# Designing an antibody Fv against a Thiomicrospira DNA-binding protein

The target is a DNA-binding protein from Thiomicrospira, or possibly one domain of it. The binding site spans helices and neighbouring loops, and mixes charged side chains with nonpolar ones.

Target sequence: MAKPPICKIDQALGKRIQLRRKELGCSAEKLSESIGVSQQQFSRYERGNSKLTASQLINIAHATDTPIGWFSLDIPPDKPFSLIAENNNQYQSFASRELFSRIEQVWPSLSIDQQRAVISVIDAFKLK

Starting Fv: VH: EVQLVQSGAEVKKPGESLKISCKGSGYTFDDFSIHWVRQAPGQRLEWMGSIDNLFNTPAYNQKFKDRFVFSLDTSVSTAYLQISSLKAEDTAVYYCARIVAPRSFYWGQGTTVTVSS VL: DIQMTQSPSSVSASVGDRVTITCSASQGISSLLNWYQQKPGKAPKLLIYHVNKLASGVPSRFSGSGSGTDFTLTISSLQPEDFATYYCQYIGYYAWTFGGGTKLEIK

Co-folded model of the target and the binder:
Amino acid sequence: MAKPPICKIDQALGKRIQLRRKELGCSAEKLSESIGVSQQQFSRYERGNSKLTASQLINIAHATDTPIGWFSLDIPPDKPFSLIAENNNQYQSFASRELFSRIEQVWPSLSIDQQRAVISVIDAFKLK
Amino acid sequence: EVQLVQSGAEVKKPGESLKISCKGSGYTFDDFSIHWVRQAPGQRLEWMGSIDNLFNTPAYNQKFKDRFVFSLDTSVSTAYLQISSLKAEDTAVYYCARIVAPRSFYWGQGTTVTVSS
Amino acid sequence: DIQMTQSPSSVSASVGDRVTITCSASQGISSLLNWYQQKPGKAPKLLIYHVNKLASGVPSRFSGSGSGTDFTLTISSLQPEDFATYYCQYIGYYAWTFGGGTKLEIK
């Protein structure tokens, strides 16, 4: 199964990861070690030249003590200038569709513990 | 050091138009998400919407979907808010704001707009 | 369509007092909630980000707490420079929502 192509969402996520890391005064070397990737691969994530997995994004959020929703702030909806979204599985922004596609592609390959971690993050956004 | 510098105060009559500028400086790598916030005299802060240069798609609070236009000129690191067909209720201070990182929020100094006949 | 309700709308207090300001969301929200201080004629200044984390240079007498729908800003020992208006802000999803503000005045 081929991965989706690199897109503007990957660039936005990578940029926000870099900005938070720099705000914390954390080196790319240190953060890449804490999430188990080479510094070279981490640099690709920050530039948006490689796609993050859901588990890697969760690990970055934990390592930086940052709510995961921070990294996707201000990604614009693909609906016409309405900020109100119906609670409907049929109705998705282009940004939401891209993020869901990433989850969909990797979900079968995640362990049950990794799947539970993803659900825990989703539950945190719903605020329980 | 990051700064957002807005254009000066405006006194206008109903029916006129104006364009507020918000020039960014002091940063070497940009995420150009600029938010606009209005504060009428004695009132709360009110989010109007945002625009960014990566997606180049403005998002408007539904209250401000008419008469208010956001734009960017990335060549001079400047965001604009254009207001047409001004009304007395548009009298307010208009702020631009940018989030660079969770604790790196930057606000312009505000542009006072007075609309009176 | 989330609304943030702040209370009280104003409070009169003395230097040294402990002051608590609350912010309630119309539905459960994430921890992307901030607190601002605004003095007359000035832009808002970030005090607390993500519920309970102090912004740079903010004195430790400021603290934040809460989750779900109810959030609190506390000033443990009020100082003369703390008399201002305080706003909560939720930045989740793709829109910003501000509370109505709480004006803190000297008694």
């Amino acid at each position: 199964m081929a991965k989706p192509p690199i897109c503007k969402i990957d660039q936005a996520l990578g940029k926000r990861i870099q900005l938070r890391r720099k705000e914390l005064g954390c080196s790319a070397e240190k953060l890449s070690e804490s999430i188990g990737v080479s510094q070279q691969q981490f640099s690709r994530y920050e530039r948006g030249n490689s796609k993050l997995t859901a588990s890697q994004l969760i690990n970055i959020a934990h390592a930086t003590d940052t709510p995961i929703g921070w990294f996707s702030l201000d990604i614009p909806p693909d609906k016409p200038f309405s900020l109100i979204a119906e609670n409907n599985n049929q109705y998705q922004s282009f940004a939401s569709r891209e993020l869901f596609s990433r989850i969909e592609q990797v979900w079968p390959s995640l362990s049950i513990d990794q799947q539970r971690a993803v659900i825990s993050v989703i539950d945190a956004f719903k605020l329980k | 050091e990051v700064q957002l510098v807005q254009s000066g105060a405006e006194v206008k009559k109903p029916g006129e138009s104006l364009k507020i500028s918000c020039k960014g400086s002091g940063y070497t790598f940009d995420d150009f998400s600029i938010h606009w916030v209005r504060q009428a005299p004695g009132q709360r802060l009110e989010w109007m919407g945002s625009i960014d240069n990566l997606f180049n798609t403005p998002a408007y609070n539904q209250k401000f979907k008419d008469r208010f236009v956001f734009s960017l000129d990335t060549s001079v690191s400047t965001a604009y808010l254009q207001i047409s067909s001004l009304k007395a209720e548009d009298t307010a201070v208009y702020y631009c704001a940018r989030i660079v990182a969770p604790r790196s929020f930057y606000w312009g100094q505000g542009t006072t707009v007075t609309v009176s006949s | 369509d989330i609304q943030m309700t702040q209370s009280p709308s104003s409070v009169s207090a003395s230097v040294g007092d402990r002051v608590t300001i609350t912010c309630s969301a119309s539905q459960g929200i994430s921890s992307l909630l901030n607190w601002y201080q605004q003095k007359p004629g000035k832009a808002p200044k970030l005090l607390i980000y993500h519920v309970n984390k102090l912004a740079s240079g903010v004195p430790s007498r400021f603290s934040g707490s809460g989750s779900g729908t109810d959030f609190t800003l506390t000033i443990s020992s009020l100082q003369p420079e703390d008399f201002a208006t305080y706003y909560c802000q939720y930045i989740g999803y793709y829109a910003w929502t501000f509370g109505g503000g709480t004006k803190l005045e000297i008694k």

All structures and binding effects described here are predicted by computation, and none is measured in the laboratory. Binder residues are marked heavy or light and are numbered sequentially along each chain, not by an antibody scheme. Each variant is built from and compared with the template, the best design so far.

## Heavy-chain loops at target E23 and P76

The first variant is heavy R103H, in CDR-H3. The arginine lies against target E23, hydrogen-bonding to it through its own backbone and also bonding to the E23 backbone, though it sits near the like charge of target R20. The mutation is expected to hurt badly. The variant cannot be placed reliably on the target, which suggests that arginine's fit around E23 matters more than any repulsion from R20.

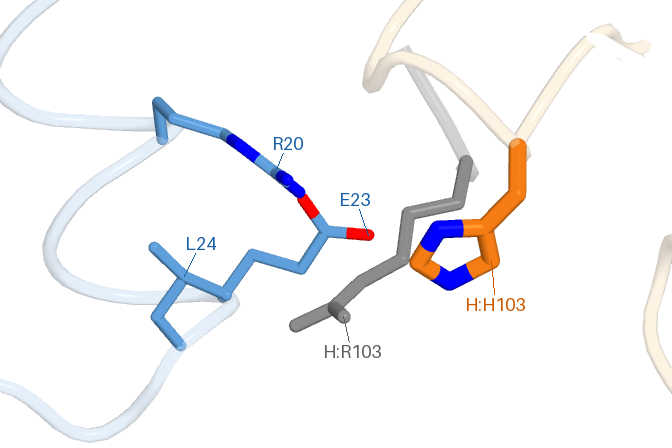
Heavy R103H beside target R20, E23 and L24, with the old side chain gray, the new one orange and target residues blue. Here and below, any dashes link polar atoms that lie close in one sampled model; the description keeps to bonds found in a majority of the models.

Heavy F55I changes a CDR-H2 ring that rests on target K8, A12, I75 and P76. This variant is expected to be a weaker binder and is dropped. In a shifted pose, isoleucine touches only target D74 and P76, while heavy F32 picks up target K15. The smaller side chain probably cannot bridge helix and loop as the ring does.

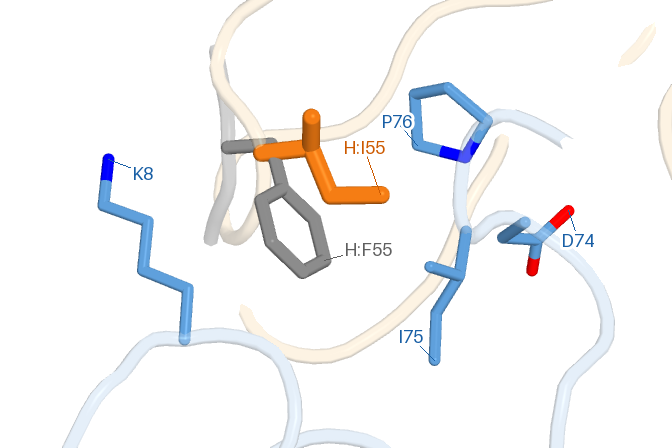
Heavy F55I with target K8, D74, I75 and P76, the old binder overlaid on the new pose.

Heavy R103Y is paired with light G28N, replacing the arginine at target E23 and a CDR-L1 glycine that grazes target L127. Together they are predicted to destabilize the complex severely, and no dependable pose emerges. A ring may again be a poor substitute for the flexible arginine, but the two mutations cannot be separated.

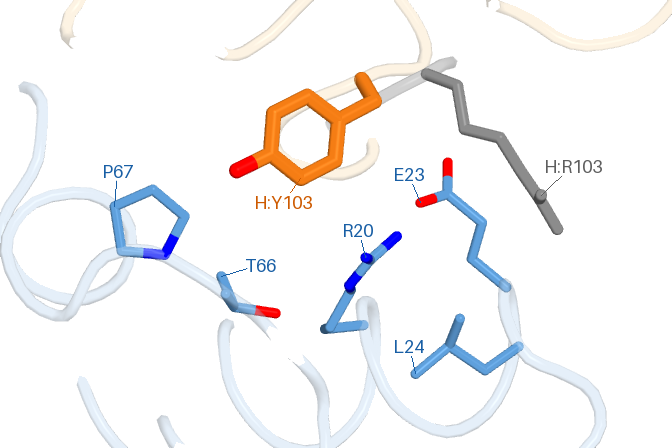
Heavy R103Y overlaid on the earlier pose, near target R20, E23, L24, T66 and P67.

Heavy S104G removes the side chain of a CDR-H3 serine that hydrogen-bonds to target E23 through both hydroxyl and backbone. The result is expected to be a far weaker binder, so the starting design remains the template. The new contacts are too uncertain to describe. Losing the hydroxyl is a likely cause, and glycine may also loosen the loop.

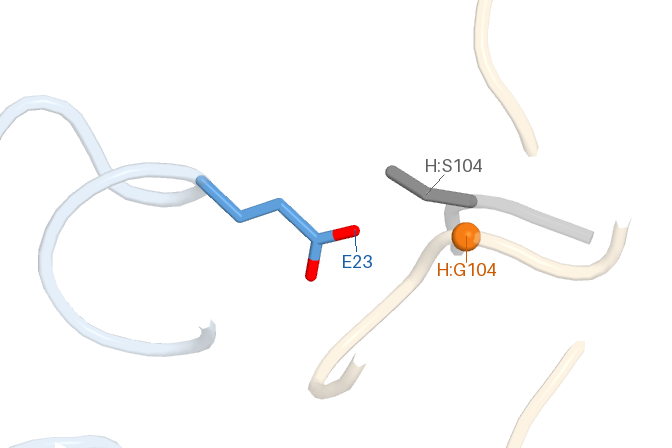
Heavy S104G overlaid on the earlier pose, next to target E23.

## Around the target loop from L73 to P77

Heavy H35K, in CDR-H1, replaces a histidine that hydrogen-bonds to target D74. It is predicted to stabilize the complex and enters the template. Lysine forms a salt bridge with D74, and the pose adjusts so that light Y93 meets target S72. A full positive charge probably suits the aspartate better than a mostly neutral histidine does.

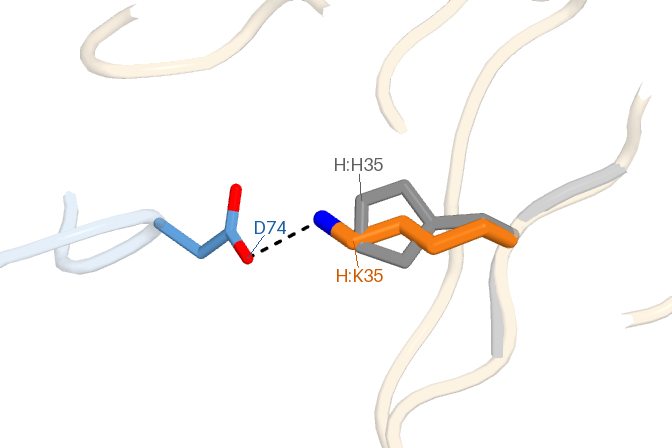
Heavy H35K and target D74, with the old binder superposed on the new pose.

Heavy P58T alters a CDR-H2 proline with no persistent target contact. The mutation is expected to help and is carried forward. Threonine makes no lasting contact either, but the pose moves and neighbouring heavy T57 settles against target P76. The benefit may be indirect, with the loop rearranging once proline no longer restricts its backbone.

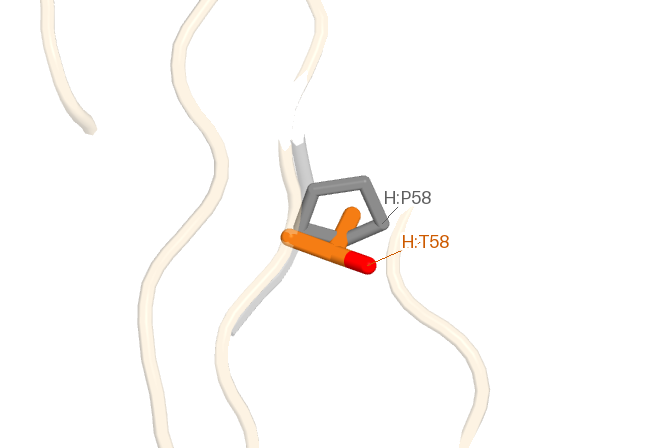
Heavy P58T, with the old binder overlaid on the new pose and no target residue near enough to draw.

The next variant combines heavy F55K with light I91P. In the template, the phenylalanine covers target K8, I9, A12, I75 and P76, and the CDR-L3 isoleucine leans on target L73. The pair is expected to hurt greatly and is discarded. With no trustworthy pose, the cause is open: lysine brings charge to a largely nonpolar patch beside target K8, and proline may distort CDR-L3.

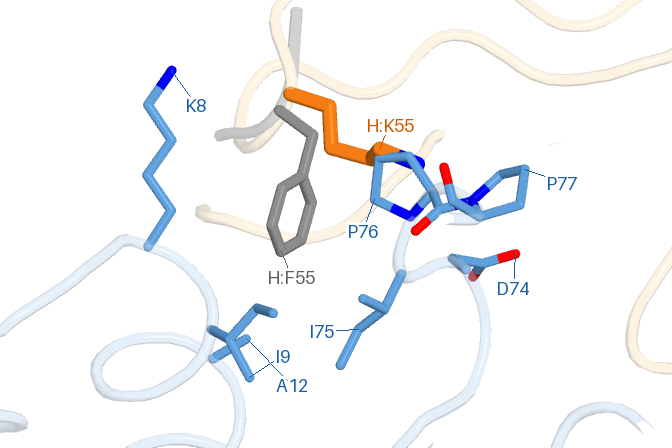
Heavy F55K overlaid on the earlier pose, among target K8, I9, A12 and D74 to P77.

Light Y94G strips away a CDR-L3 ring that runs along target D74, I75, P76 and P77. Predicted binding is about the same, and the template stays. Glycine only brushes target D74 and R97, while a shift brings light I91 against target W70. Either the ring contributes less than its contacts suggest, or the new packing compensates.

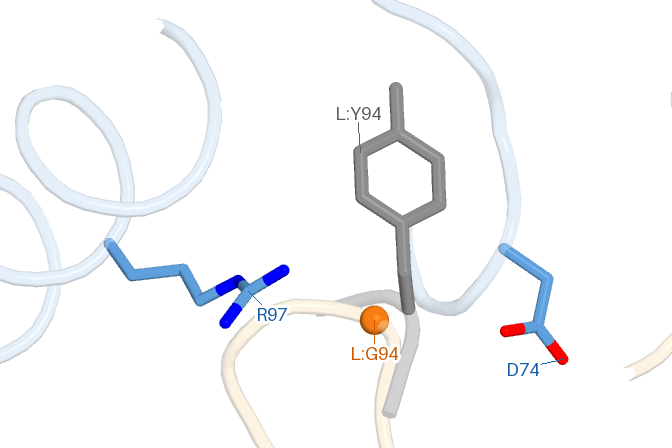
Light Y94G with target D74 and R97, the old binder superposed on the new pose.

## Target E23, D74 and their surroundings

Heavy S104E puts glutamate in place of the serine that hydrogen-bonds to target E23. It is predicted to destabilize the complex and is not kept. The serine's bonds give way to two negative charges close together. Heavy R103 gains a salt bridge with E23 in the altered pose, but heavy A101 loses target L19. Taken with the glycine variant, this suggests that the position needs a small hydrogen-bond donor.

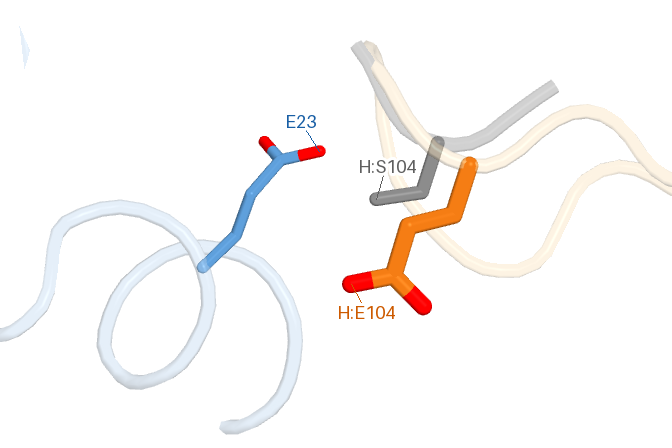
Heavy S104E beside target E23.

Heavy K35R and heavy F55M together change the lysine paired with target D74 and the ring spanning the target's K8 helix and P76 loop. This variant is expected to be a weaker binder than the template. Arginine keeps the salt bridge but approaches positive target R16, and the shifted pose puts heavy D52 near negative D74. Methionine reaches only target K8 and I9. Repulsion and lost packing could both contribute.

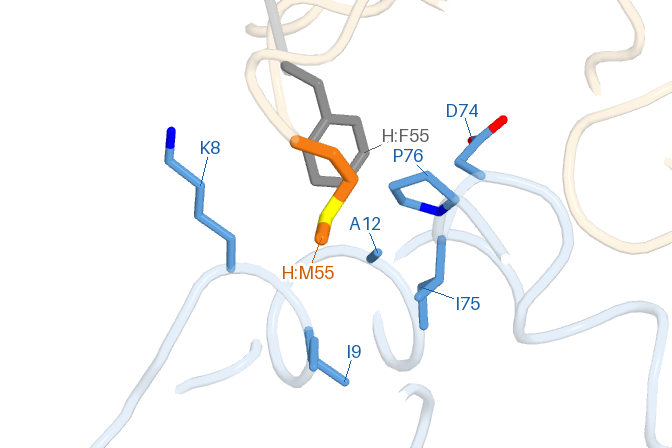
Heavy F55M among target K8, I9, A12, D74, I75 and P76.

Light G92H adds a side chain where a CDR-L3 glycine makes glancing contact with target L73. It is expected neither to help nor to hurt, and is left out. The pose changes, but histidine finds no consistent partner on the target, which may be why it matters so little.

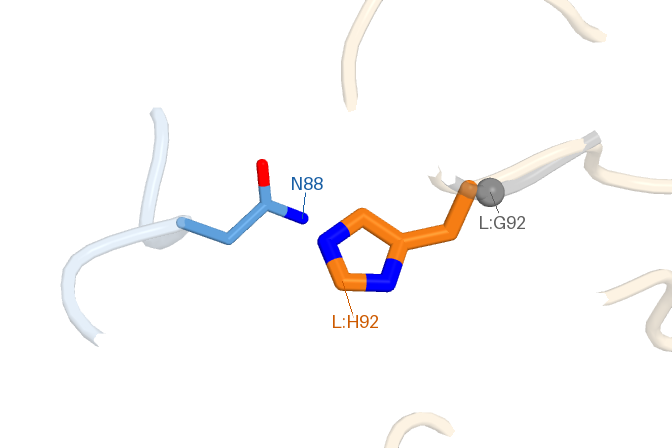
Light G92H and target N88, with the old binder overlaid on the new pose.

Heavy K35R is now made alone, again replacing the lysine that pairs with target D74. It is expected to hurt, so lysine stays. The salt bridge survives, and the pose even adds contacts: heavy F55 with target D74, light Y93 with target L73, and a hydrogen bond from light Y94 to the D74 backbone. These contacts do not explain the loss, though the bulkier arginine may fit less well.

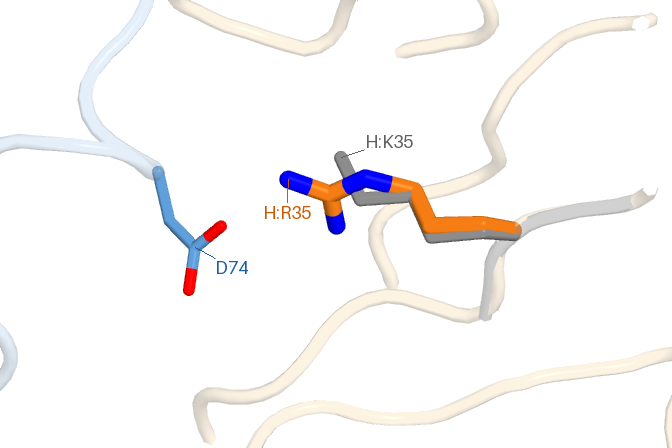
Heavy K35R at target D74, with the old binder superposed on the new pose.

Heavy S33P comes with light Y90R. The CDR-H1 serine, hydrogen-bonded to target D74 at the start, only skims it in the current template, and the CDR-L3 tyrosine has no regular target contact. The pair is predicted to stabilize the complex, and both join the template. In the adjusted pose, proline nestles against D74, while the arginine still lacks a steady partner. Proline may firm up CDR-H1, or arginine may act indirectly, but neither is tested alone.

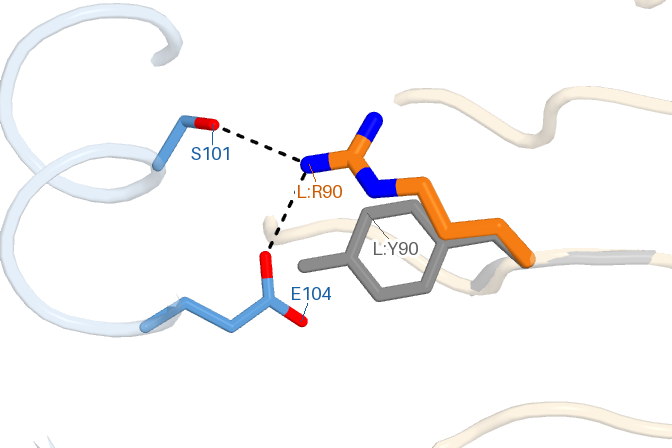
Light Y90R with target S101 and E104, the old binder overlaid on the new pose.

## Target W70, L73 and the interface rim

Light S30G and light I91L change a CDR-L1 serine without lasting target contact and the isoleucine resting on target L73. The complex is predicted to be about as stable as before, and neither is adopted. Leucine still meets L73. As the pose shifts, light Y93 loses its backbone hydrogen bond with target D74 and light Y94 gains one, plausibly an even trade.

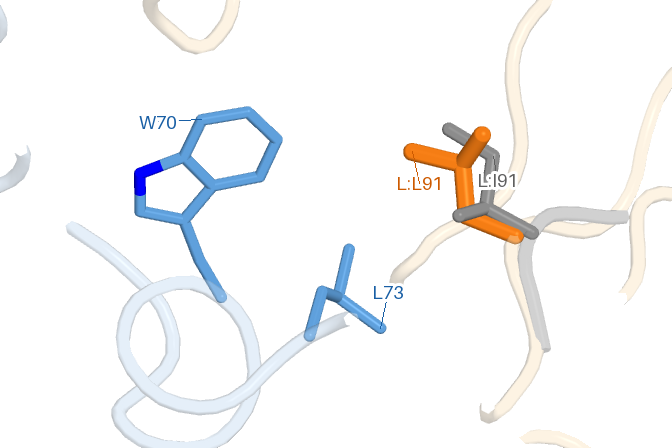
Light I91L near target W70 and L73, with the old binder superposed on the new pose.

Heavy I99V shortens a CDR-H3 side chain that sits against target W70. The variant is expected to bind about equally well, leaving the template unchanged. Valine still reaches W70 after a shift in pose, so the extra carbon appears dispensable.

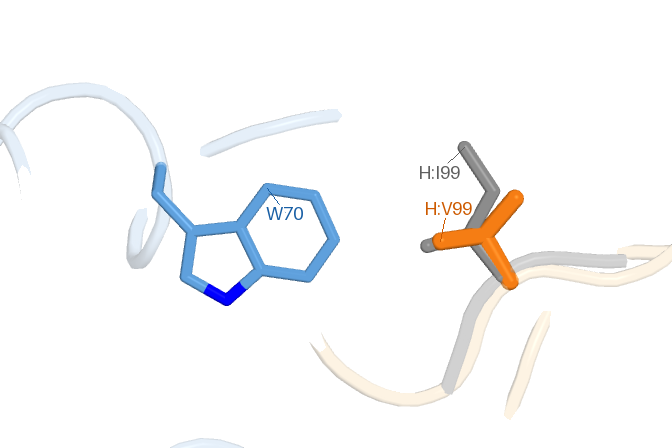
Heavy I99V and target W70, with the old binder overlaid on the new pose.

Light I29V trims a CDR-L1 residue that touches target L127 in the starting design but has no stable contact in the template. The predicted effect is neutral, and isoleucine is retained. Valine also makes no sustained contact, as suits a conservative change outside the main interface.

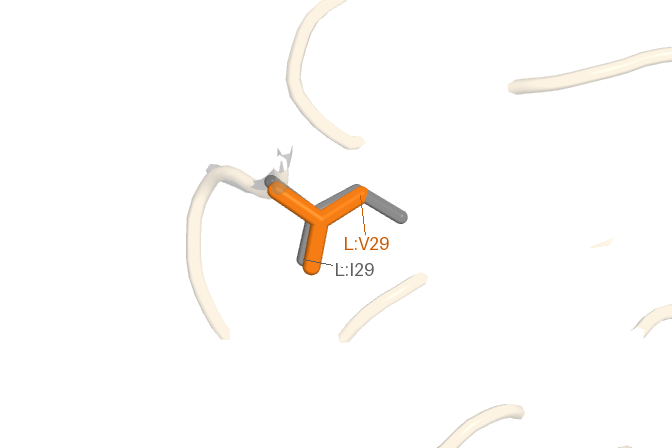
Light I29V, with the old binder superposed on the new pose and no target residue close enough to show.

## The whole interface

The best design carries heavy S33P, H35K and P58T with light Y90R. It is expected to be a far stronger binder than the starting Fv, although confidence in its modelled interface is only moderate.

Final Fv: VH: EVQLVQSGAEVKKPGESLKISCKGSGYTFDDFPIKWVRQAPGQRLEWMGSIDNLFNTTAYNQKFKDRFVFSLDTSVSTAYLQISSLKAEDTAVYYCARIVAPRSFYWGQGTTVTVSS VL: DIQMTQSPSSVSASVGDRVTITCSASQGISSLLNWYQQKPGKAPKLLIYHVNKLASGVPSRFSGSGSGTDFTLTISSLQPEDFATYYCQRIGYYAWTFGGGTKLEIK

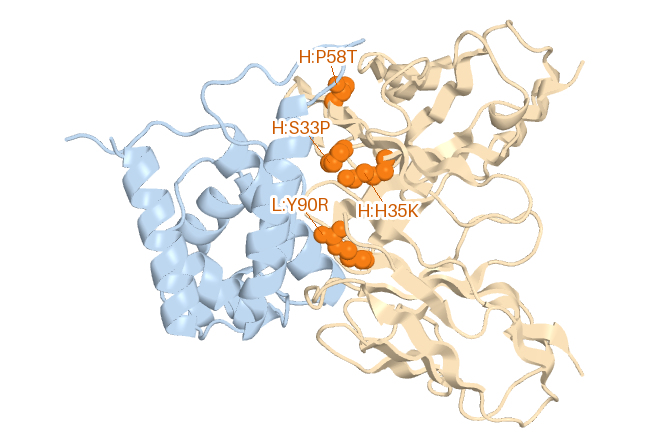
The final complex, with the target pale blue, the binder pale orange and side chains that differ from the start as orange spheres.

The predictions favor a binder that satisfies two acidic target residues. At target D74 they prefer lysine at heavy 35 over histidine or arginine. At target E23 they favor keeping arginine at heavy 103 and the small hydroxyl side chain of heavy S104.

Nonpolar packing surrounds these anchors. The ring of heavy F55 bridges the target's K8 helix and P76 loop, while aliphatic side chains at heavy 99 and light 91 cover target W70 and L73 and tolerate conservative swaps. Threonine at heavy 58 is favored, as is heavy P33 together with light R90, possibly through loop shape. Light 29, 92 and 94 appear indifferent to the mutations tried.

The predictions argue against histidine at heavy 103, and probably other rings there, against glycine or an acid at heavy 104, against arginine at heavy 35, and against giving up the aromatic ring at heavy 55.